A largely helical protein surface poses a mixed chemical problem. A binder has to fit around small nonpolar side chains while finding partners for the amides and charged groups beside them, which lose their water when buried. The target here, from a site-specific integrase of Acinetobacter baumannii, presents such a surface to an antibody Fv.

Target sequence: MLDREILLKKWLDEYLLANKSNETIYTLKNSLNLFFEYTNLALEEIEASDIRTFIAYRAQNGVGVSPLKKNISAIRTFFHYLTKEKLI

Starting Fv: VH: QVQLVQSGAEVKKPGASVKVSCKAFGYTFGDLVMHWVRQAPGQGLEWVGWIELNSGETNYAQKFQGRVTMTRDTSISTAYMELSRLRSDDTAVYYCARNYGDYSNEIIWGQGTMVTVSS VL: DIQMTQSPSSVSASVGDRVTIACRASESILFLVNWYQQRPGKAPQLLIYAADARPSGVPSRFSGSGSGTDFTLTINSLQPEDFATYYCQQRPDQPLTFGGGTKLEIK

Co-folded model of the target and the binder:
Amino acid sequence: MLDREILLKKWLDEYLLANKSNETIYTLKNSLNLFFEYTNLALEEIEASDIRTFIAYRAQNGVGVSPLKKNISAIRTFFHYLTKEKLI
Amino acid sequence: QVQLVQSGAEVKKPGASVKVSCKAFGYTFGDLVMHWVRQAPGQGLEWVGWIELNSGETNYAQKFQGRVTMTRDTSISTAYMELSRLRSDDTAVYYCARNYGDYSNEIIWGQGTMVTVSS
Amino acid sequence: DIQMTQSPSSVSASVGDRVTIACRASESILFLVNWYQQRPGKAPQLLIYAADARPSGVPSRFSGSGSGTDFTLTINSLQPEDFATYYCQQRPDQPLTFGGGTKLEIK
Repeated sequence: MLDREILLKKWLDEYLLANKSNETIYTLKNSLNLFFEYTNLALEEIEASDIRTFIAYRAQNGVGVSPLKKNISAIRTFFHYLTKEKLI
Repeated sequence: QVQLVQSGAEVKKPGASVKVSCKAFGYTFGDLVMHWVRQAPGQGLEWVGWIELNSGETNYAQKFQGRVTMTRDTSISTAYMELSRLRSDDTAVYYCARNYGDYSNEIIWGQGTMVTVSS
Repeated sequence: DIQMTQSPSSVSASVGDRVTIACRASESILFLVNWYQQRPGKAPQLLIYAADARPSGVPSRFSGSGSGTDFTLTINSLQPEDFATYYCQQRPDQPLTFGGGTKLEIK
């Protein structure tokens, strides 16, 4: 079983090691935490449609385009990382 | 299960105010947004604004800014929309709408409240 | 404000026909379009969200597509209960504007 919190921390640690700003890291972390609060699916079960459904829910509840684009980018970048590192 | 029941029809004179209620049954308020939408007779749908039910934070279409006030009473699971300085072109059916529940993309609508503004 | 241009404004069709309704946003709205059905004298009901997602209980003859600025709703094999008015709505930016509506009438 893949532990979402452990893998999220591993990914964010790479940004810290690459000397990215604390603001960048917080933004990525918040986006993924919001997504993980939205769904209990295992990482290997999550598909693009689950991301779209999450984004639609946030839009319905008053979140605008700019924050939504950041959410999308963060989530997709995380799953790209997992795929590239063969963790899923 | 979840239903939105709105207050009854209103007839008002120009310059008056109207307050429409929208009561939720079968589910309590959560961290959800209630939207208000109106429809003039024979016309399309027009977004008025929203209220975040937990915090009371509001956001109004610019057209209604300064004339609309949205509130809620969490103790009775009811949202309100008040429109002041009524004009004849405010005659419309006013709807409330929200997500069915937490984390759902299904949307439920109230039955609508007809507000007629006539001299 | 984002303008939603909906076409056609009305269409006359027969039971069993296929109908396509178009909606164009003046700016990119990602995939964040909802489609609603409104029967005469009734409140609107959600038909499609996120451009192509069908809520539980909505028949499979309804499908949506598009992204960016161009969106479509398609109704395959019209049924008598489908004669109604249809609206698109953009979700991400205030005011949350609707298209002008498409009235679908029986021929």

All structures and binding outcomes below are computed, and would need experiments to confirm them. Binder residues are marked HC (heavy chain) or LC (light chain), and numbering is sequential along each chain. Each variant is made from, and compared with, the best design so far, called the parent.

## Variant 1: LC D52S

Predicted engagement of the target is essentially unchanged by LC D52S. In CDR-L2, LC Asp52 forms a salt bridge with target Arg52, whereas the short, neutral serine finds no lasting partner. The bridge seems to be worth little overall, perhaps because water solvates the separated charges nearly as well. The parent keeps its aspartate.

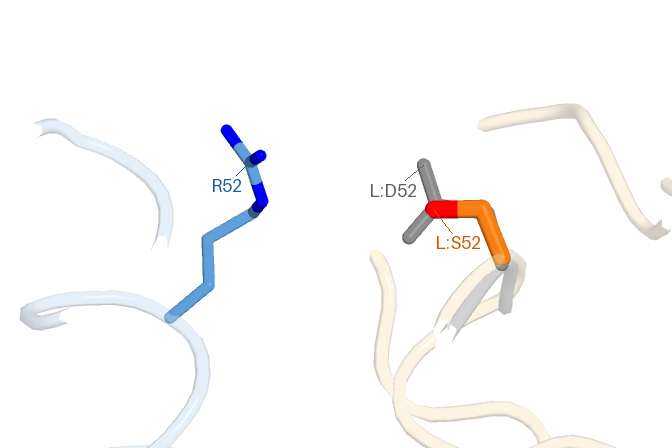
LC D52S beside target Arg52, with the old side chain in gray, the new one in orange and the target in blue. These views use one predicted model apiece and draw its polar contacts as dashes; a bond that most other predictions lack is treated as absent in the text.

## Variant 2: LC L32W

LC L32W is predicted to make the Fv a far looser binder. LC Leu32, in CDR-L1, rests against target Ile55, Ala56 and Ala59, a nonpolar strip along a helix. With tryptophan, the complex cannot be modelled reliably. The rigid indole is probably too large for a space that leucine already fits, and leucine stays.

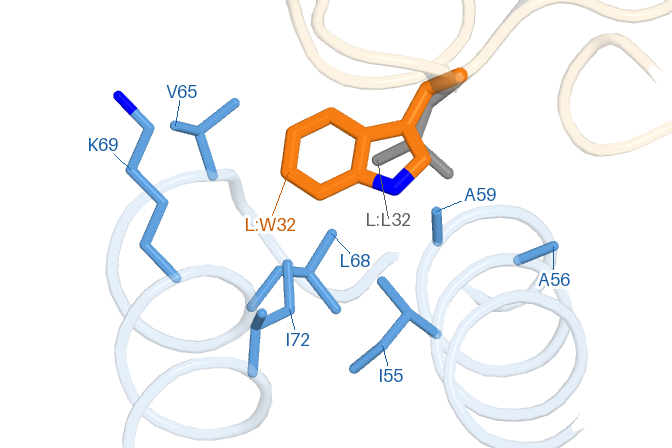
LC L32W with target Ile55, Ala56, Ala59 and nearby residues.

## Variant 3: HC N99P

HC N99P brings no real change in predicted binding. HC Asn99, in CDR-H3, lies against target Gln60, while proline only grazes target Asn61. Since proline has neither a side-chain amide nor a backbone NH, this parent appears to depend little on either. The mutation is not carried forward.

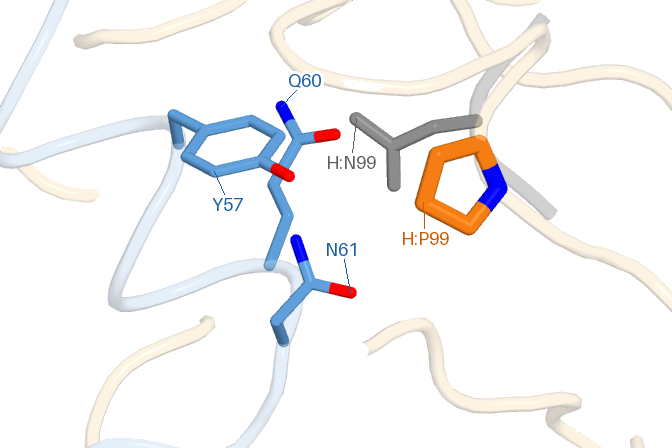
HC N99P with target Tyr57, Gln60 and Asn61.

## Variant 4: LC Y49N

For LC Y49N, the computed verdict is an impaired binder. LC Tyr49 belongs to the framework, yet it covers target Ala56. The asparagine variant has no dependable binding geometry, so its contacts are unknown. A small polar amide is plausibly a poor substitute for a broad ring over a methyl group. Tyrosine is retained.

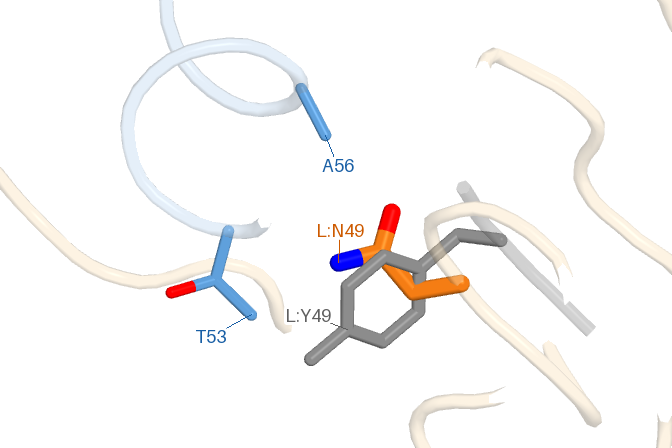
LC Y49N with target Thr53 and Ala56.

## Variant 5: LC P92F

Modelled engagement of the target strengthens with LC P92F. In CDR-L3, LC Pro92 touches target Val65; phenylalanine keeps that contact and extends to target Lys69. Lysine has a long hydrocarbon stem beneath its charge, and covering this may explain the gain.

The rest of the interface adjusts. HC Tyr103 now meets target Glu37, and LC Tyr49 meets target Thr53. LC Leu30 leaves target Lys69, and the backbone hydrogen bonds from HC Tyr103 to target Tyr38 and from LC Ala50 to target Arg52 disappear. This variant becomes the parent.

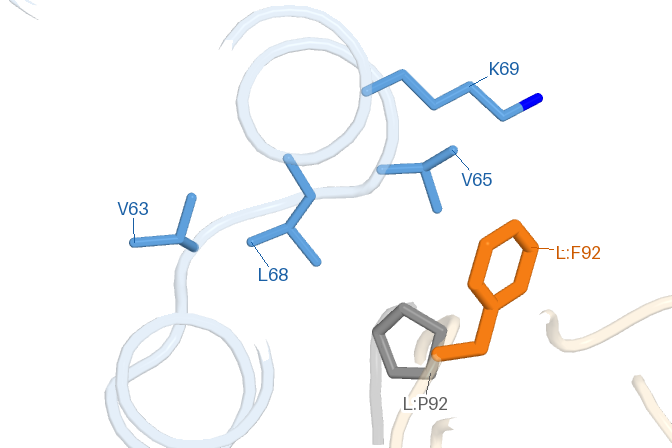
LC P92F with target Val63, Val65, Leu68 and Lys69.

## Variant 6: LC F31A

LC F31A is expected to loosen binding relative to the parent. The ring of LC Phe31, in CDR-L1, lies against target Arg52 and Ile55, but alanine scarcely reaches the arginine. Trimming a ring to a methyl group presumably gives up useful buried surface, so phenylalanine remains.

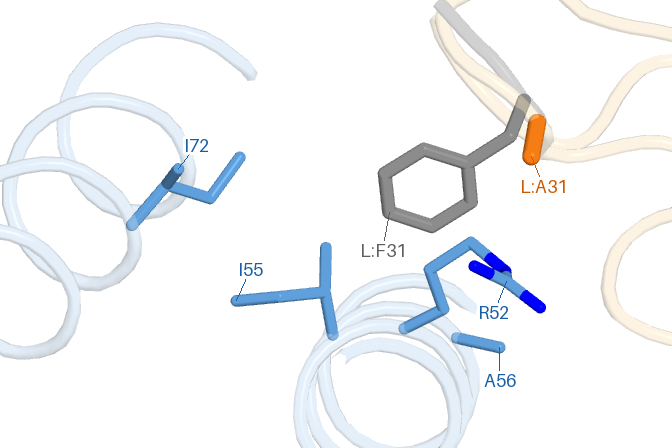
LC F31A with target Arg52, Ile55, Ala56 and Ile72.

## Variant 7: HC V33N/H35Y

HC V33N/H35Y gives a worse predicted binder. In CDR-H1, HC Val33 sits against target Asn61 and hydrogen-bonds to it through its own backbone. Asparagine trades these contacts for a bond to the backbone of target Gln60, which HC Tyr35 also bonds to, as the histidine did.

Elsewhere, HC Asn99 loses a hydrogen bond that it makes to target Asn61 in the parent, HC Tyr103 leaves target Glu37, and HC Ile107 leaves target Gln60. The heavy chain may be seated less well, though neither mutation can be blamed alone. Both are dropped.

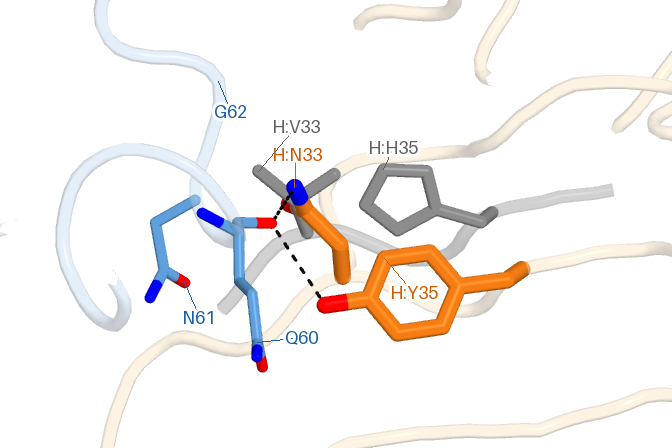
HC V33N/H35Y with target Gln60, Asn61 and Gly62.

## Variant 8: HC Y103G/LC L96Q

The prediction for HC Y103G/LC L96Q is an improved binder. HC Tyr103, in CDR-H3, contacts target Glu37, Tyr38 and Tyr57, and its backbone hydrogen-bonds to the last of these. Glycine gives up that packing and bonds through its backbone to target Tyr38 instead. In CDR-L3, LC Leu96 has no persistent contact with the target, whereas glutamine hydrogen-bonds to the backbone of target Ala59.

HC Asn99 gains contact with target Tyr57, and the LC Ala50 backbone regains its bond to target Arg52. HC Asn105 reaches target Ala56 but loses its bond to target Tyr38. The benefit could come from the new amide, a more pliable loop, or both. The pair is carried forward.

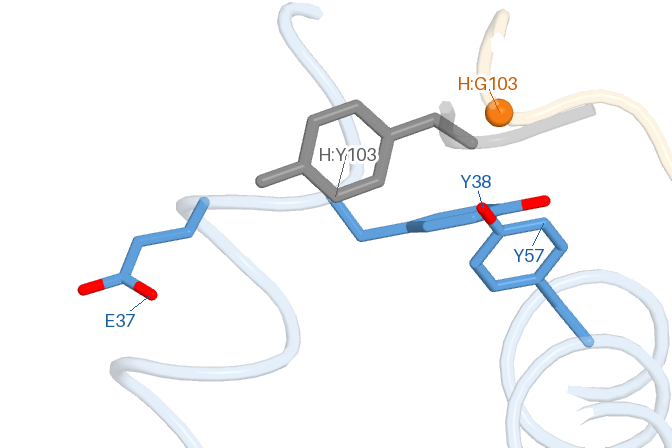
HC Y103G with target Glu37, Tyr38 and Tyr57.

## Variant 9: HC N99M/LC D52Y

Predicted engagement falls sharply with HC N99M/LC D52Y. In the parent, HC Asn99 lies against target Tyr57 and Gln60 and hydrogen-bonds to target Asn61, while LC Asp52 pairs with target Arg52. No trustworthy arrangement emerges for the mutant complex. Both positions tolerate compact replacements in the starting design, so added bulk is a reasonable suspect, but the parent has since changed and the two effects cannot be separated. Neither mutation is kept.

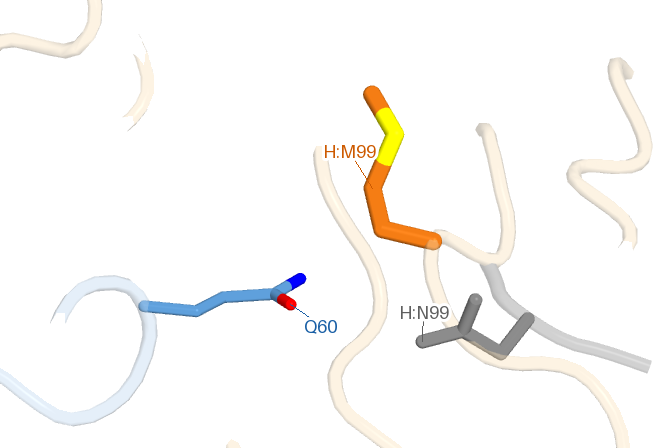
HC N99M with target Gln60, the parent superimposed on the variant's pose.

## Variant 10: LC F31K/R91Q

LC F31K/R91Q likely makes a looser binder, according to the prediction. Lysine at LC 31 still lies along target Arg52 but loses the ring's contact with target Ile55, and it puts like charges near each other. In CDR-L3, LC Arg91 both touches and hydrogen-bonds to target Gln60; glutamine rests against target Ala59 and Gln60 without that bond.

The hydrogen bonds from HC Val33 and HC Asn99 to target Asn61 also go, as does the contact of HC Asn105 with target Ala56. Either mutation could be responsible, and the parent stands.

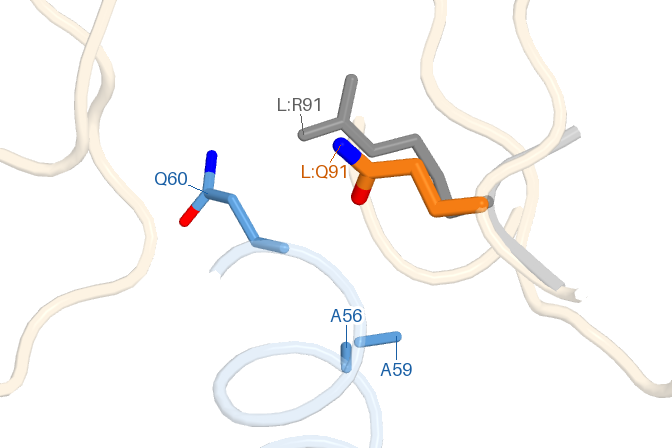
LC R91Q with target Ala56, Ala59 and Gln60.

## Variant 11: LC R91I

LC R91I yields a better predicted binder. Isoleucine gives up the arginine's hydrogen bond to target Gln60 and fits against both Ala59 and Gln60 of the target. HC His35 gains a bond to that glutamine, and HC Asn105 recovers its bond to target Tyr38 while leaving target Ala56. The bond from the LC Ala50 backbone to target Arg52 is lost.

A nonpolar side chain probably covers this patch without the cost of burying a charge, while histidine satisfies the target's amide. Glutamine at LC 91 touches the same residues, so the preceding result may reflect its polarity or the accompanying lysine. LC R91I joins the parent.

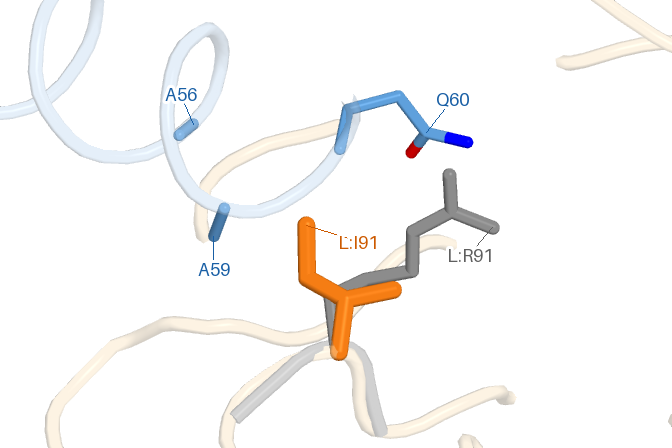
LC R91I with target Ala56, Ala59 and Gln60.

## Variant 12: HC V33R

For HC V33R, the computed verdict is a severely impaired binder. Arginine preserves valine's packing and backbone hydrogen bond with target Asn61, and adds a bond to that residue's backbone. HC Asn105 loses its bond to target Tyr38, but that also happens in variant 8, so the contacts do not explain so large a drop. Crowding or a partly buried charge may contribute. Valine stays.

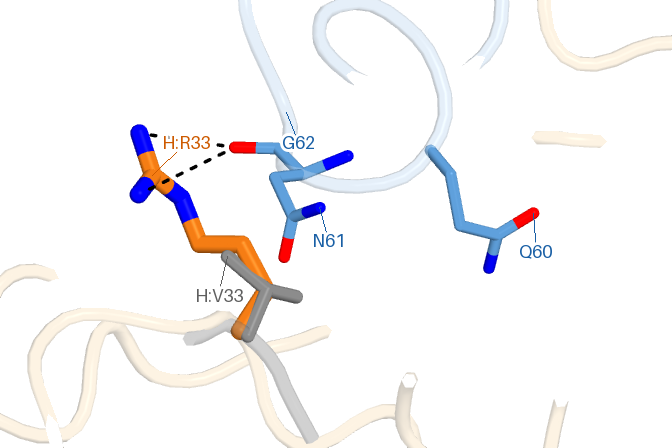
HC V33R with target Gln60, Asn61 and Gly62.

## Variant 13: LC A50F

Modelled engagement weakens greatly with LC A50F. LC Ala50, in CDR-L2, only brushes target Arg52 and Ala56, and the phenylalanine variant cannot be placed on the target with any certainty. Light contact need not mean spare room: a ring here may hold the surfaces apart. The parent keeps alanine.

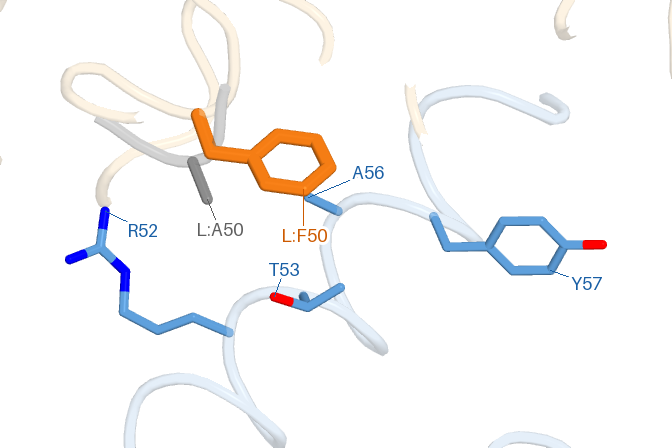
LC A50F with target Arg52, Thr53, Ala56 and Tyr57.

## Variant 14: LC P55E

LC P55E is expected to leave binding neither tighter nor looser. Neither proline nor glutamate at this CDR-L2 position makes sustained contact with the target, which probably explains why a new charge matters so little. The mutation is not adopted.

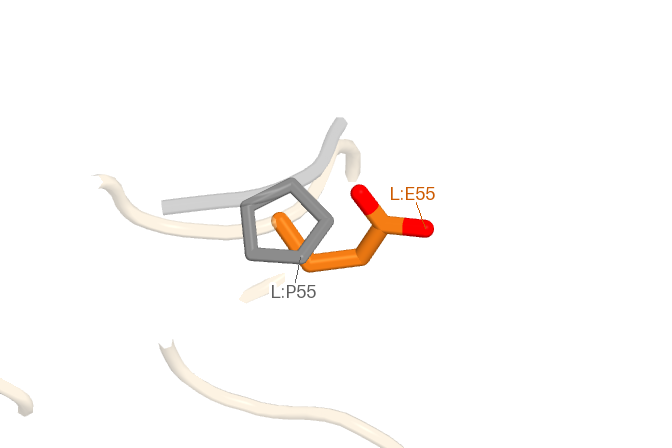
LC P55E, with no target residue near enough to be shown.

## Variant 15: LC A50W

LC A50W produces a far worse predicted binder. Where LC Ala50 skims target Arg52 and Ala56, tryptophan leaves the binding geometry unresolved. Together with the phenylalanine result, this suggests that the position cannot house a large aromatic group. The parent is unchanged.

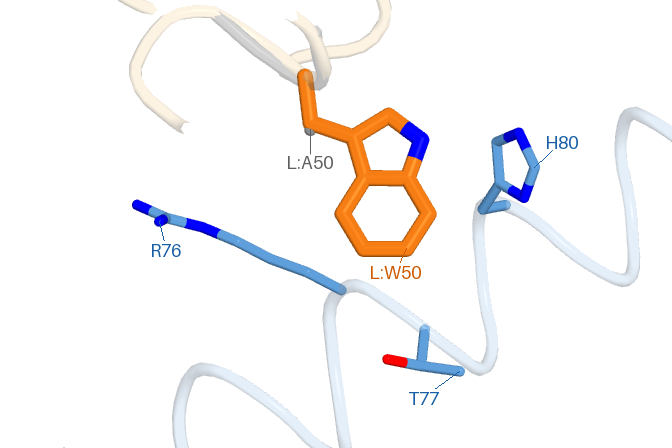
LC A50W with target Arg76, Thr77 and His80, the parent superimposed on the variant's pose.

## The resulting design

The best design overall is variant 11, which carries HC Y103G and LC R91I/P92F/L96Q. It is predicted to bind far better than the starting Fv, and its modelled interface is well defined.

Final Fv: VH: QVQLVQSGAEVKKPGASVKVSCKAFGYTFGDLVMHWVRQAPGQGLEWVGWIELNSGETNYAQKFQGRVTMTRDTSISTAYMELSRLRSDDTAVYYCARNYGDGSNEIIWGQGTMVTVSS VL: DIQMTQSPSSVSASVGDRVTIACRASESILFLVNWYQQRPGKAPQLLIYAADARPSGVPSRFSGSGSGTDFTLTINSLQPEDFATYYCQQIFDQPQTFGGGTKLEIK

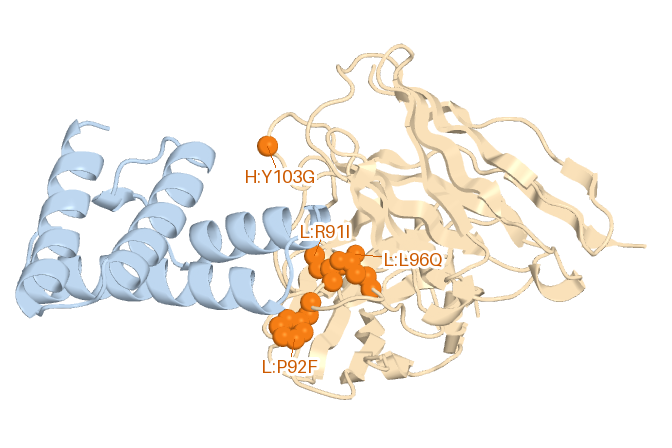
The final complex, with the target in pale blue, the binder in pale orange and the side chains that differ from the start as orange spheres.

The predictions favor nonpolar light-chain side chains sized to the target's helices. These are an aromatic ring at LC 31 against target Arg52, Ile55 and Ile72, leucine at LC 32 over target Ile55, Ala56 and Ala59, and tyrosine at LC 49 by target Thr53. In CDR-L3, they favor isoleucine at LC 91 against target Ala59 and Gln60, and phenylalanine at LC 92 across target Val65 and Lys69.

Around this packing, the favored design uses largely neutral hydrogen-bonding groups. HC His35 and LC Asn34 bond to target Gln60, HC Asn99 and the backbone of HC Val33 to target Asn61, and HC Asn105 to target Tyr38 and the Thr53 backbone. HC Gly103 and LC Gln96 are supported only as a pair, and the salt bridge at LC 52 appears dispensable.

The predictions argue against large aromatics at LC 50, tryptophan at LC 32, arginine in place of the compact valine at HC 33, and removal of the rings at LC 31 and LC 49. On this surface, close fit appears to be a better guide than an extra polar contact.